A leucine in a loop of the target, a DUF306 domain-containing protein from Mycolicibacterium, offers a hydrophobic spot beside a methionine and close to several strands. The binder is a 121-residue nanobody, numbered sequentially along its chain, as is the target.

Target sequence: MVAAAAVFAGTATVLAGPVTADADLSGTYAVTWDLSQATALKNPEVKNERWTVTPCGAGCADVKPDKGIAGQMHLVDGRWEMTRTATLMNCNPGQPDQTTTTSIDAATLEGTQRTEVHCAGKSYEGPISLVKA

Starting nanobody: QVQLVESGGGLVQAGGSLRLSCAASGYTSSIDATGWFRQAPGKEREGVAAMFTDTGIPLYADSVKGRFTISRDKGKNTVYLQMDSLKPEDTATYYCAAIKIIRGGAYFTHWGQGTQVTVSS

Backbone model:
Amino acid sequence: MVAAAAVFAGTATVLAGPVTADADLSGTYAVTWDLSQATALKNPEVKNERWTVTPCGAGCADVKPDKGIAGQMHLVDGRWEMTRTATLMNCNPGQPDQTTTTSIDAATLEGTQRTEVHCAGKSYEGPISLVKA
Amino acid sequence: QVQLVESGGGLVQAGGSLRLSCAASGYTSSIDATGWFRQAPGKEREGVAAMFTDTGIPLYADSVKGRFTISRDKGKNTVYLQMDSLKPEDTATYYCAAIKIIRGGAYFTHWGQGTQVTVSS
């Protein structure tokens, strides 16, 4: 029933880029995480980072930020998605201390990033965007 | 290289207060978290309070919530632990830690030499 998906609808195919579009999550990116509207933070601000991104196979990208926790993104339904966790004190056994979830559109590299600080019962989120450097 | 020096420990009566300080030298922006851990004789080291560098949101062990406060000065060269309403079970050697989280979630931790806190009943 989904055989009429857009891939097969016309001769002027705007292919979701060839495999190259997926492989374009590779290299160094300037990352903006806009927390200026995050009321859970004492000092809401726009955070800027640099990510070094290395392919790890089809739909897979290893992410090394200049600050913060390394992670791995996977391409799911046109979005790059990543979950990063950290546990320093194990204050809620069976749960990490902090979880950060990132989801960005594969075509625009814009999306949302959310951090839950489980030990503190706080969370915050804001738009995130990547621009290849 | 990072070097950490704790100070402020000592002997105090139950219900009293102490303020621990951790002075960092050689500190770099690559450190992902800072915090305080403690170890009593015959027990495993446990986390007391920590803060991830990127958020500044403090984390506390349940046993110290509402009594201890972690903070950091504007220069980020010194981390403090204000300890109020101290109990005998808070008796331990307290260590400052600077933590770098590396690939796969593994940790690379720089420890201070520790400062003794003794709470008498």

At the start, the nanobody's CDR2 and CDR3 both meet that leucine, L88, while CDR1 touches the target's G68. All structures and changes in binding here come from computer predictions, not measurements. Each round makes one substitution in the running best and is compared with it.

## Round 1: F52H

F52H in CDR2 ranks worse. The binder's phenylalanine rests against the target's A86, L88 and Q98, whereas the histidine variant cannot be placed reliably on the target. A smaller, more polar ring probably suits this largely nonpolar patch less well.

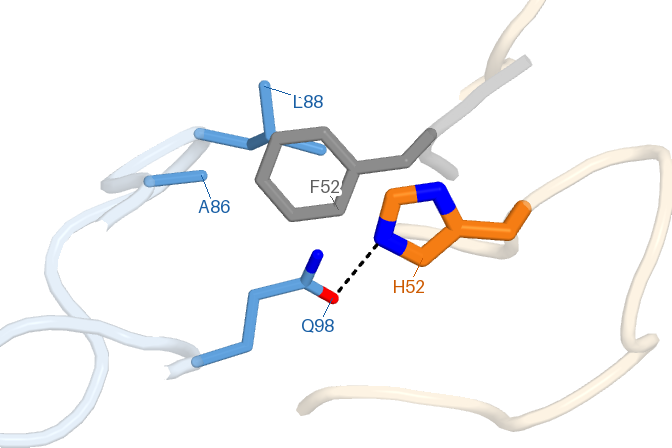
F52H near the target's A86, L88 and Q98, with the old side chain gray, the new one orange and target residues blue. The close-ups each come from a single predicted structure, whose polar contacts are dashed; the text counts only contacts that most of the models share.

## Round 2: I57A

I57A, also in CDR2, is expected to reduce affinity. Isoleucine sits against the target's L41, V117 and Y124. With alanine the binding arrangement is uncertain, but a lone methyl group presumably leaves much of this hydrophobic surface uncovered.

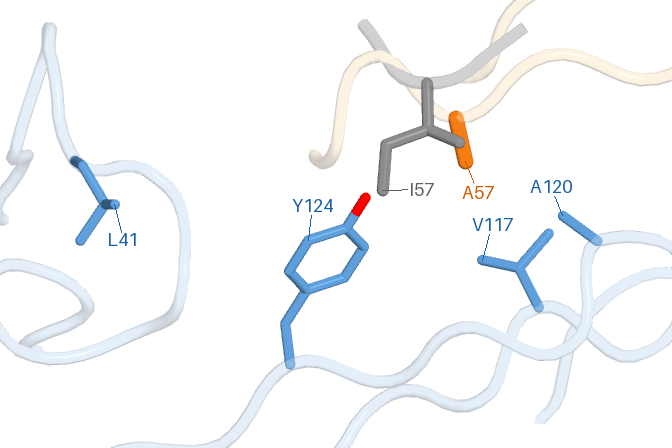
I57A with the target's L41, V117, A120 and Y124.

## Round 3: L59D

Computed binding goes down with L59D. This CDR2 leucine lies against the target's D97, and no dependable complex emerges once it becomes aspartate. Repulsion between neighboring negative charges is a plausible cause, as is the loss of nonpolar surface.

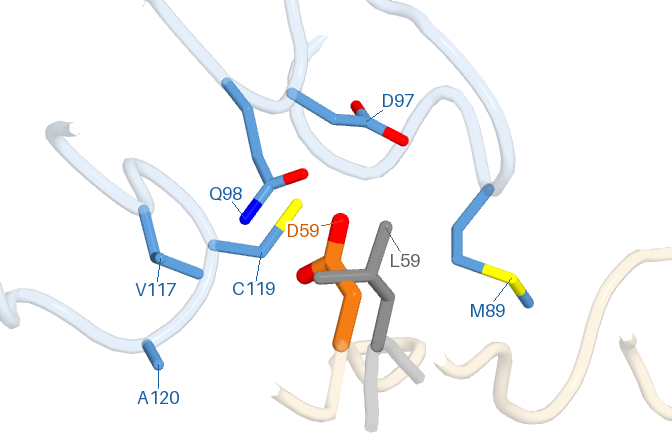
L59D beside the target's M89, D97, Q98, V117, C119 and A120.

## Round 4: I99M

I99M in CDR3 is predicted to diminish binding. The isoleucine contacts the target's L88, while the methionine variant has no well-defined placement. Methionine is also hydrophobic, so its longer, more flexible shape may be the problem. The starting design remains the running best.

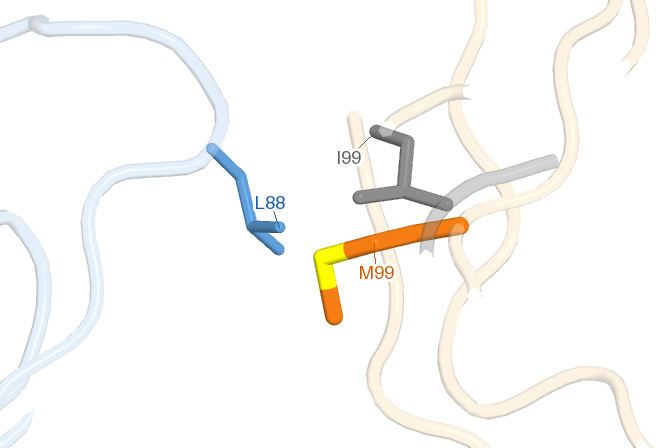
I99M and the target's L88.

## Round 5: Y107R

Y107R in CDR3 ranks better and becomes the running best. Tyrosine only brushes the target's T87 and L88, but arginine hydrogen-bonds to the L88 backbone. Elsewhere, the binder's F37 gains contact with the target's M89, and its A50 with L88. Arginine's long reach and hydrogen-bond donors likely help secure this loop.

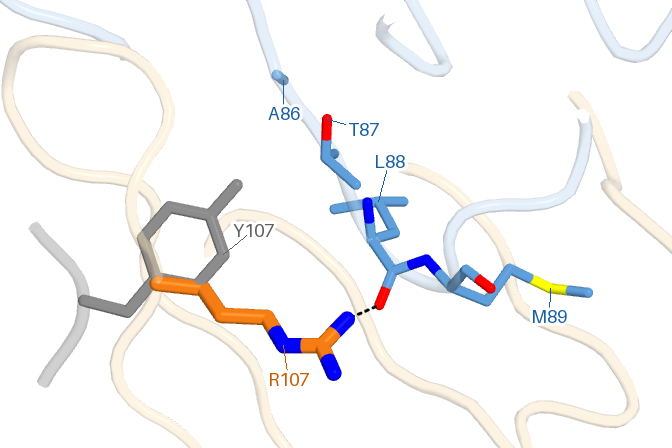
Y107R alongside the target's A86, T87, L88 and M89.

## Round 6: R103W

Predicted binding is sharply reduced by R103W. This CDR3 arginine forms a salt bridge with the target's D62 in the starting design, but in the running best it merely grazes A70. The tryptophan variant yields no trustworthy complex. So faint a contact does not explain so large a loss, though the missing charge or the bulky ring could matter.

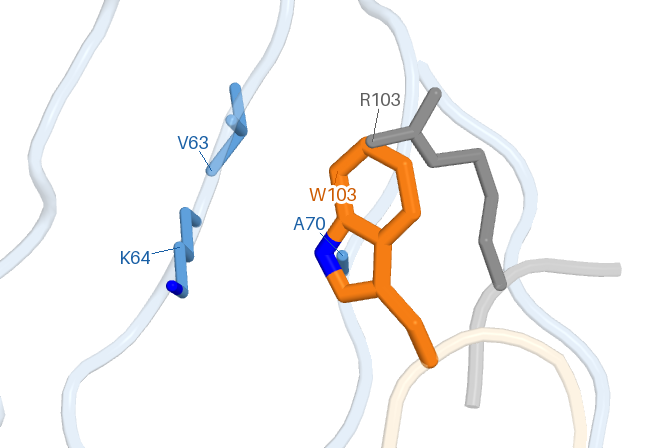
R103W near the target's V63, K64 and A70.

## Round 7: I99L

With I99L, computed binding goes down. Both side chains touch the target's L88, so the contacts offer no explanation. Since methionine also ranks worse here, this CDR3 position may favor isoleucine's branching close to the backbone.

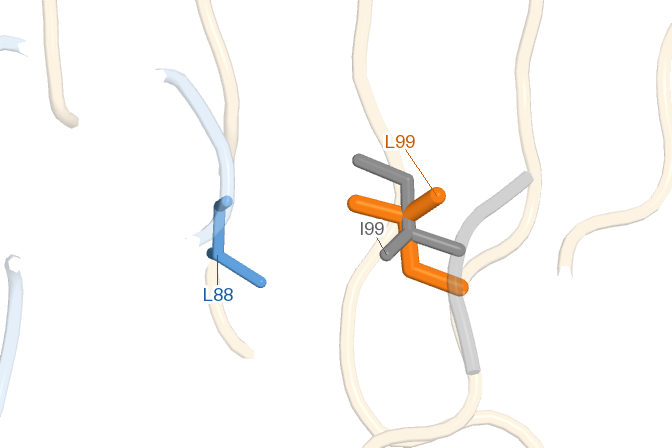
I99L next to the target's L88.

## Round 8: T55N

T55N in CDR2 is predicted to boost binding greatly and is carried forward. Threonine leans on the target's L41 and Y124. Asparagine gives up L41, stays against Y124, and hydrogen-bonds to both Q98 and Y124.

The binder's I57 also picks up the target's K122, while its F37 loses M89 and its I101 loses L88. An amide can both donate and accept hydrogen bonds, and matching these polar partners probably outweighs the lost nonpolar contacts.

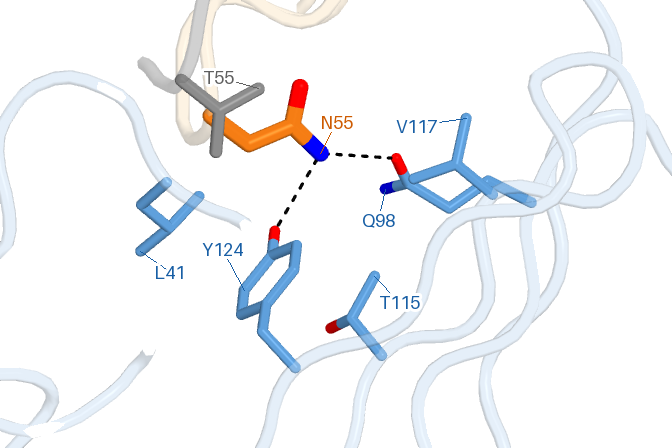
T55N among the target's L41, Q98, T115, V117 and Y124.

## Round 9: F52L

F52L ranks far worse. The phenylalanine now spans the target's A86, L88, D97 and Q98, and leucine keeps only L88. The nanobody shifts, its I101 regaining the target's L88 and its I57 leaving K122. Together with the histidine result, this suggests a need for a broad side chain that is both aromatic and nonpolar.

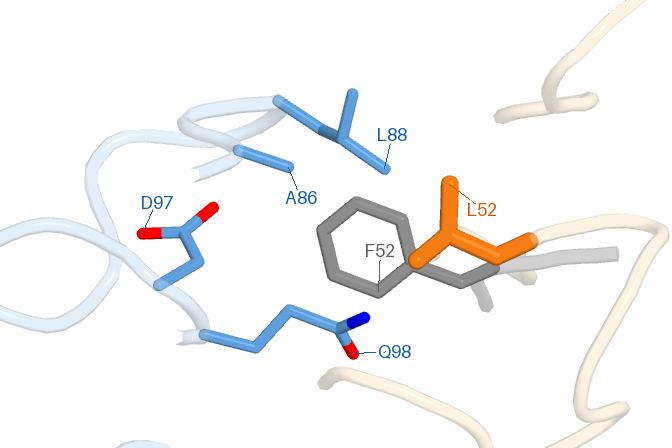
F52L with the target's A86, L88, D97 and Q98.

## Round 10: N55G

N55G is expected to reduce affinity. Asparagine's hydrogen bonds to the target's Q98 and Y124 vanish, along with its packing against Y124, and glycine makes only glancing contact with K47.

The binder repositions. Its I57 gains the target's L41 and its L59 gains L88, but its D54 comes near the like-charged E49, and its R107 loses hydrogen bonds to the backbone of T87 and L88. Asparagine thus appears to help hold the wider interface in place.

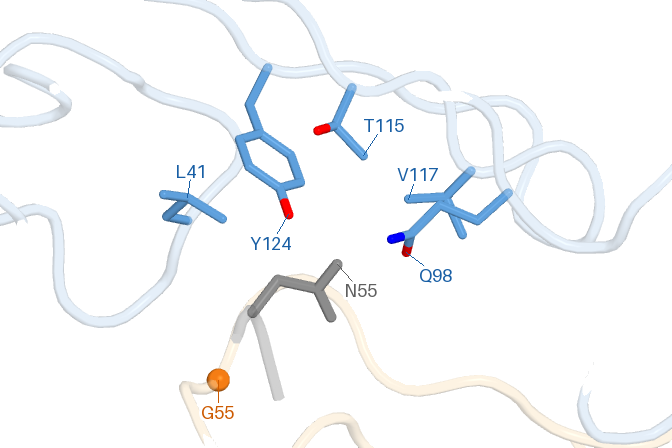
N55G near the target's L41, Q98, T115, V117 and Y124.

## Round 11: L59F

Predicted binding is improved by L59F, which joins Y107R and T55N in the running best. Where leucine contacts just the target's D97, phenylalanine also reaches L88, M89, V117, C119 and A120. The larger ring seems to fill a mostly hydrophobic space between the L88 loop and a nearby helix, which also fits aspartate's poorer showing here.

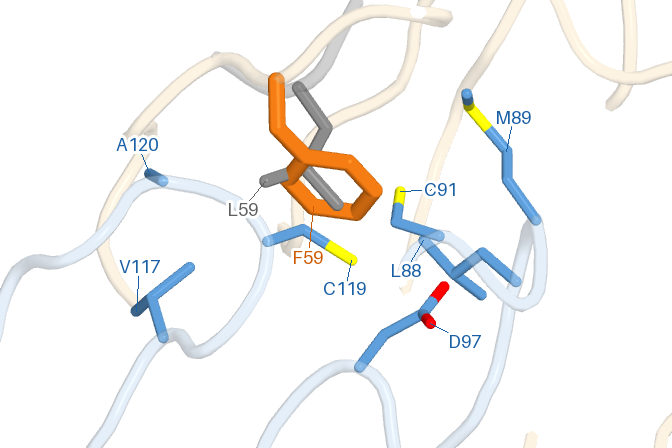
L59F amid the target's L88, M89, C91, D97, V117, C119 and A120.

## Round 12: I101V

I101V in CDR3 leaves predicted binding essentially unchanged and is not kept. Valine touches the target's I69 and A86 just as isoleucine does, so the extra carbon apparently adds little.

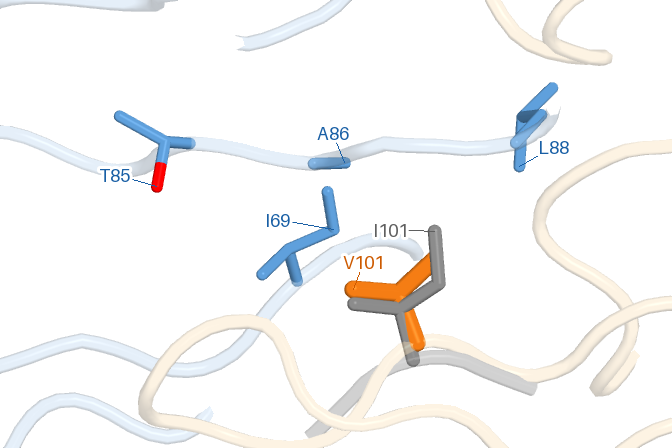
I101V beside the target's I69, T85, A86 and L88.

## Round 13: D32V

D32V in CDR1 ranks about the same, so aspartate stays. Although hydrogen-bonded to the target's G68 backbone at the start, the aspartate now only skims G68 and I69. Valine sits more firmly against both, but the binder's A50 loses the target's L88 and its I101 loses A86. These changes may cancel out.

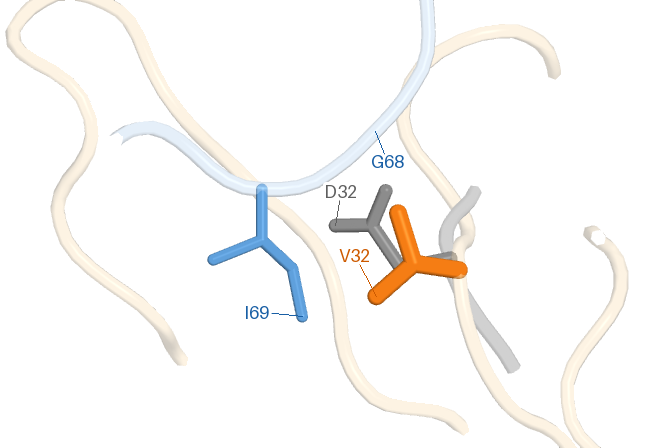
D32V with the target's G68 and I69.

## Round 14: A106S

Computed binding holds about level with A106S, which is not adopted. Neither alanine nor serine at this CDR3 position makes a lasting contact with the target, so the added hydroxyl presumably has nothing there to engage.

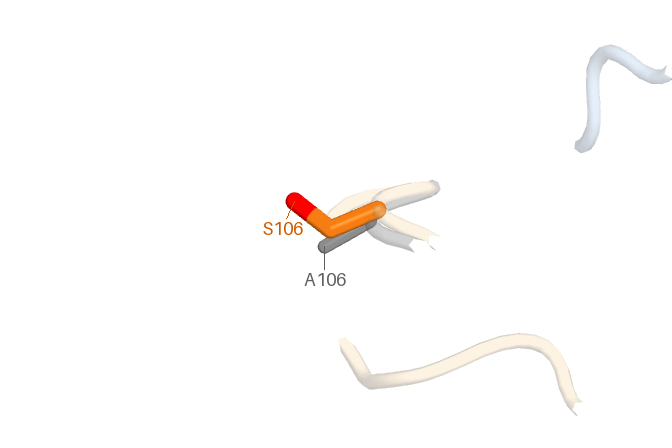
A106S, with no target residue close enough to be drawn.

## Round 15: A33L

A33L in CDR1 is predicted to diminish binding severely. Both alanine and leucine contact the target's L88. With leucine, however, the binder's F52 and F59 lose L88, and its R107 loses the hydrogen bond to that residue's backbone. The larger side chain likely crowds L88 away from its other partners.

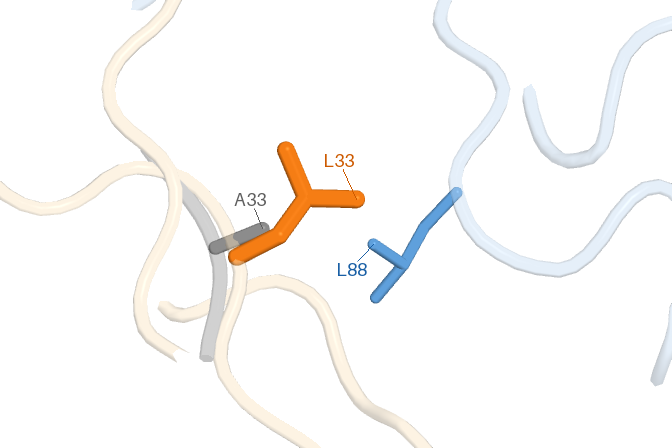
A33L and the target's L88.

## Round 16: D32L

With D32L, predicted binding is roughly unchanged, and the running best stands. Leucine settles against the target's I69, replacing aspartate's light touch on G68 and I69. The binder's F37 gains the target's L88 and M89, and its D54 hydrogen-bonds to Q98. Meanwhile its F52 and F59 lose L88, and its I101 loses A86. As with valine, gains and losses seem to balance.

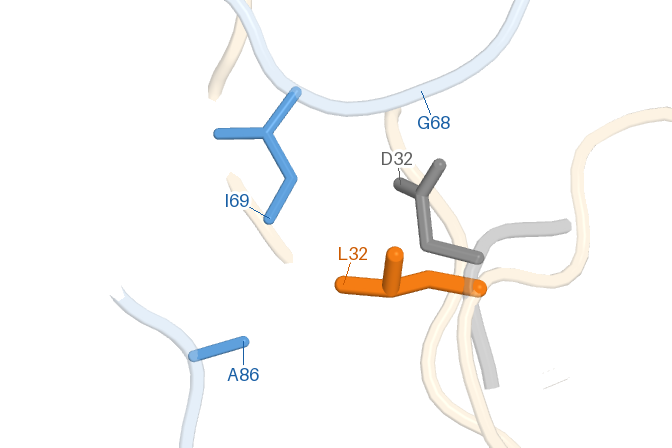
D32L near the target's G68, I69 and A86.

## The resulting design

The overall best is the round 11 design, carrying T55N, L59F and Y107R. It ranks far better than the start, and its interface is predicted with confidence.

Final nanobody: QVQLVESGGGLVQAGGSLRLSCAASGYTSSIDATGWFRQAPGKEREGVAAMFTDNGIPFYADSVKGRFTISRDKGKNTVYLQMDSLKPEDTATYYCAAIKIIRGGARFTHWGQGTQVTVSS

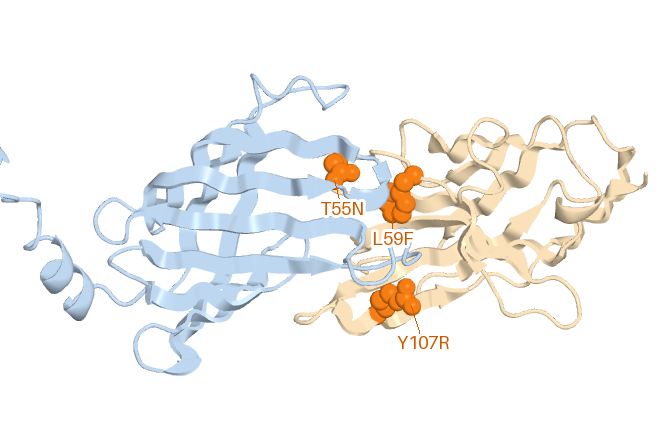
The whole final complex, with the target pale blue, the binder pale orange and side chains that differ from the start as orange spheres.

## What this target wants

The predictions favor a close-fitting hydrophobic surround for the target's L88, built from the binder's A33, A50, F52, F59 and I99. Shape matters: phenylalanine is preferred at 52 and 59, isoleucine at 99, and a small side chain at 33. The binder's I57 supplies useful nonpolar bulk against the target's V117 and Y124.

They also favor well-placed polar groups: asparagine at binder position 55 to hydrogen-bond with the target's Q98 and Y124, and arginine at 107 to reach the backbone of T87 and L88. The binder's R103 is preferred over tryptophan for unclear reasons, while its positions 32, 101 and 106 tolerate the substitutions tried.

On this computed evidence, avoid a negative charge beside the target's D97, trimming the binder's side chains at 52, 55 or 57, and adding bulk at 33, where it appears to cost L88 its other partners.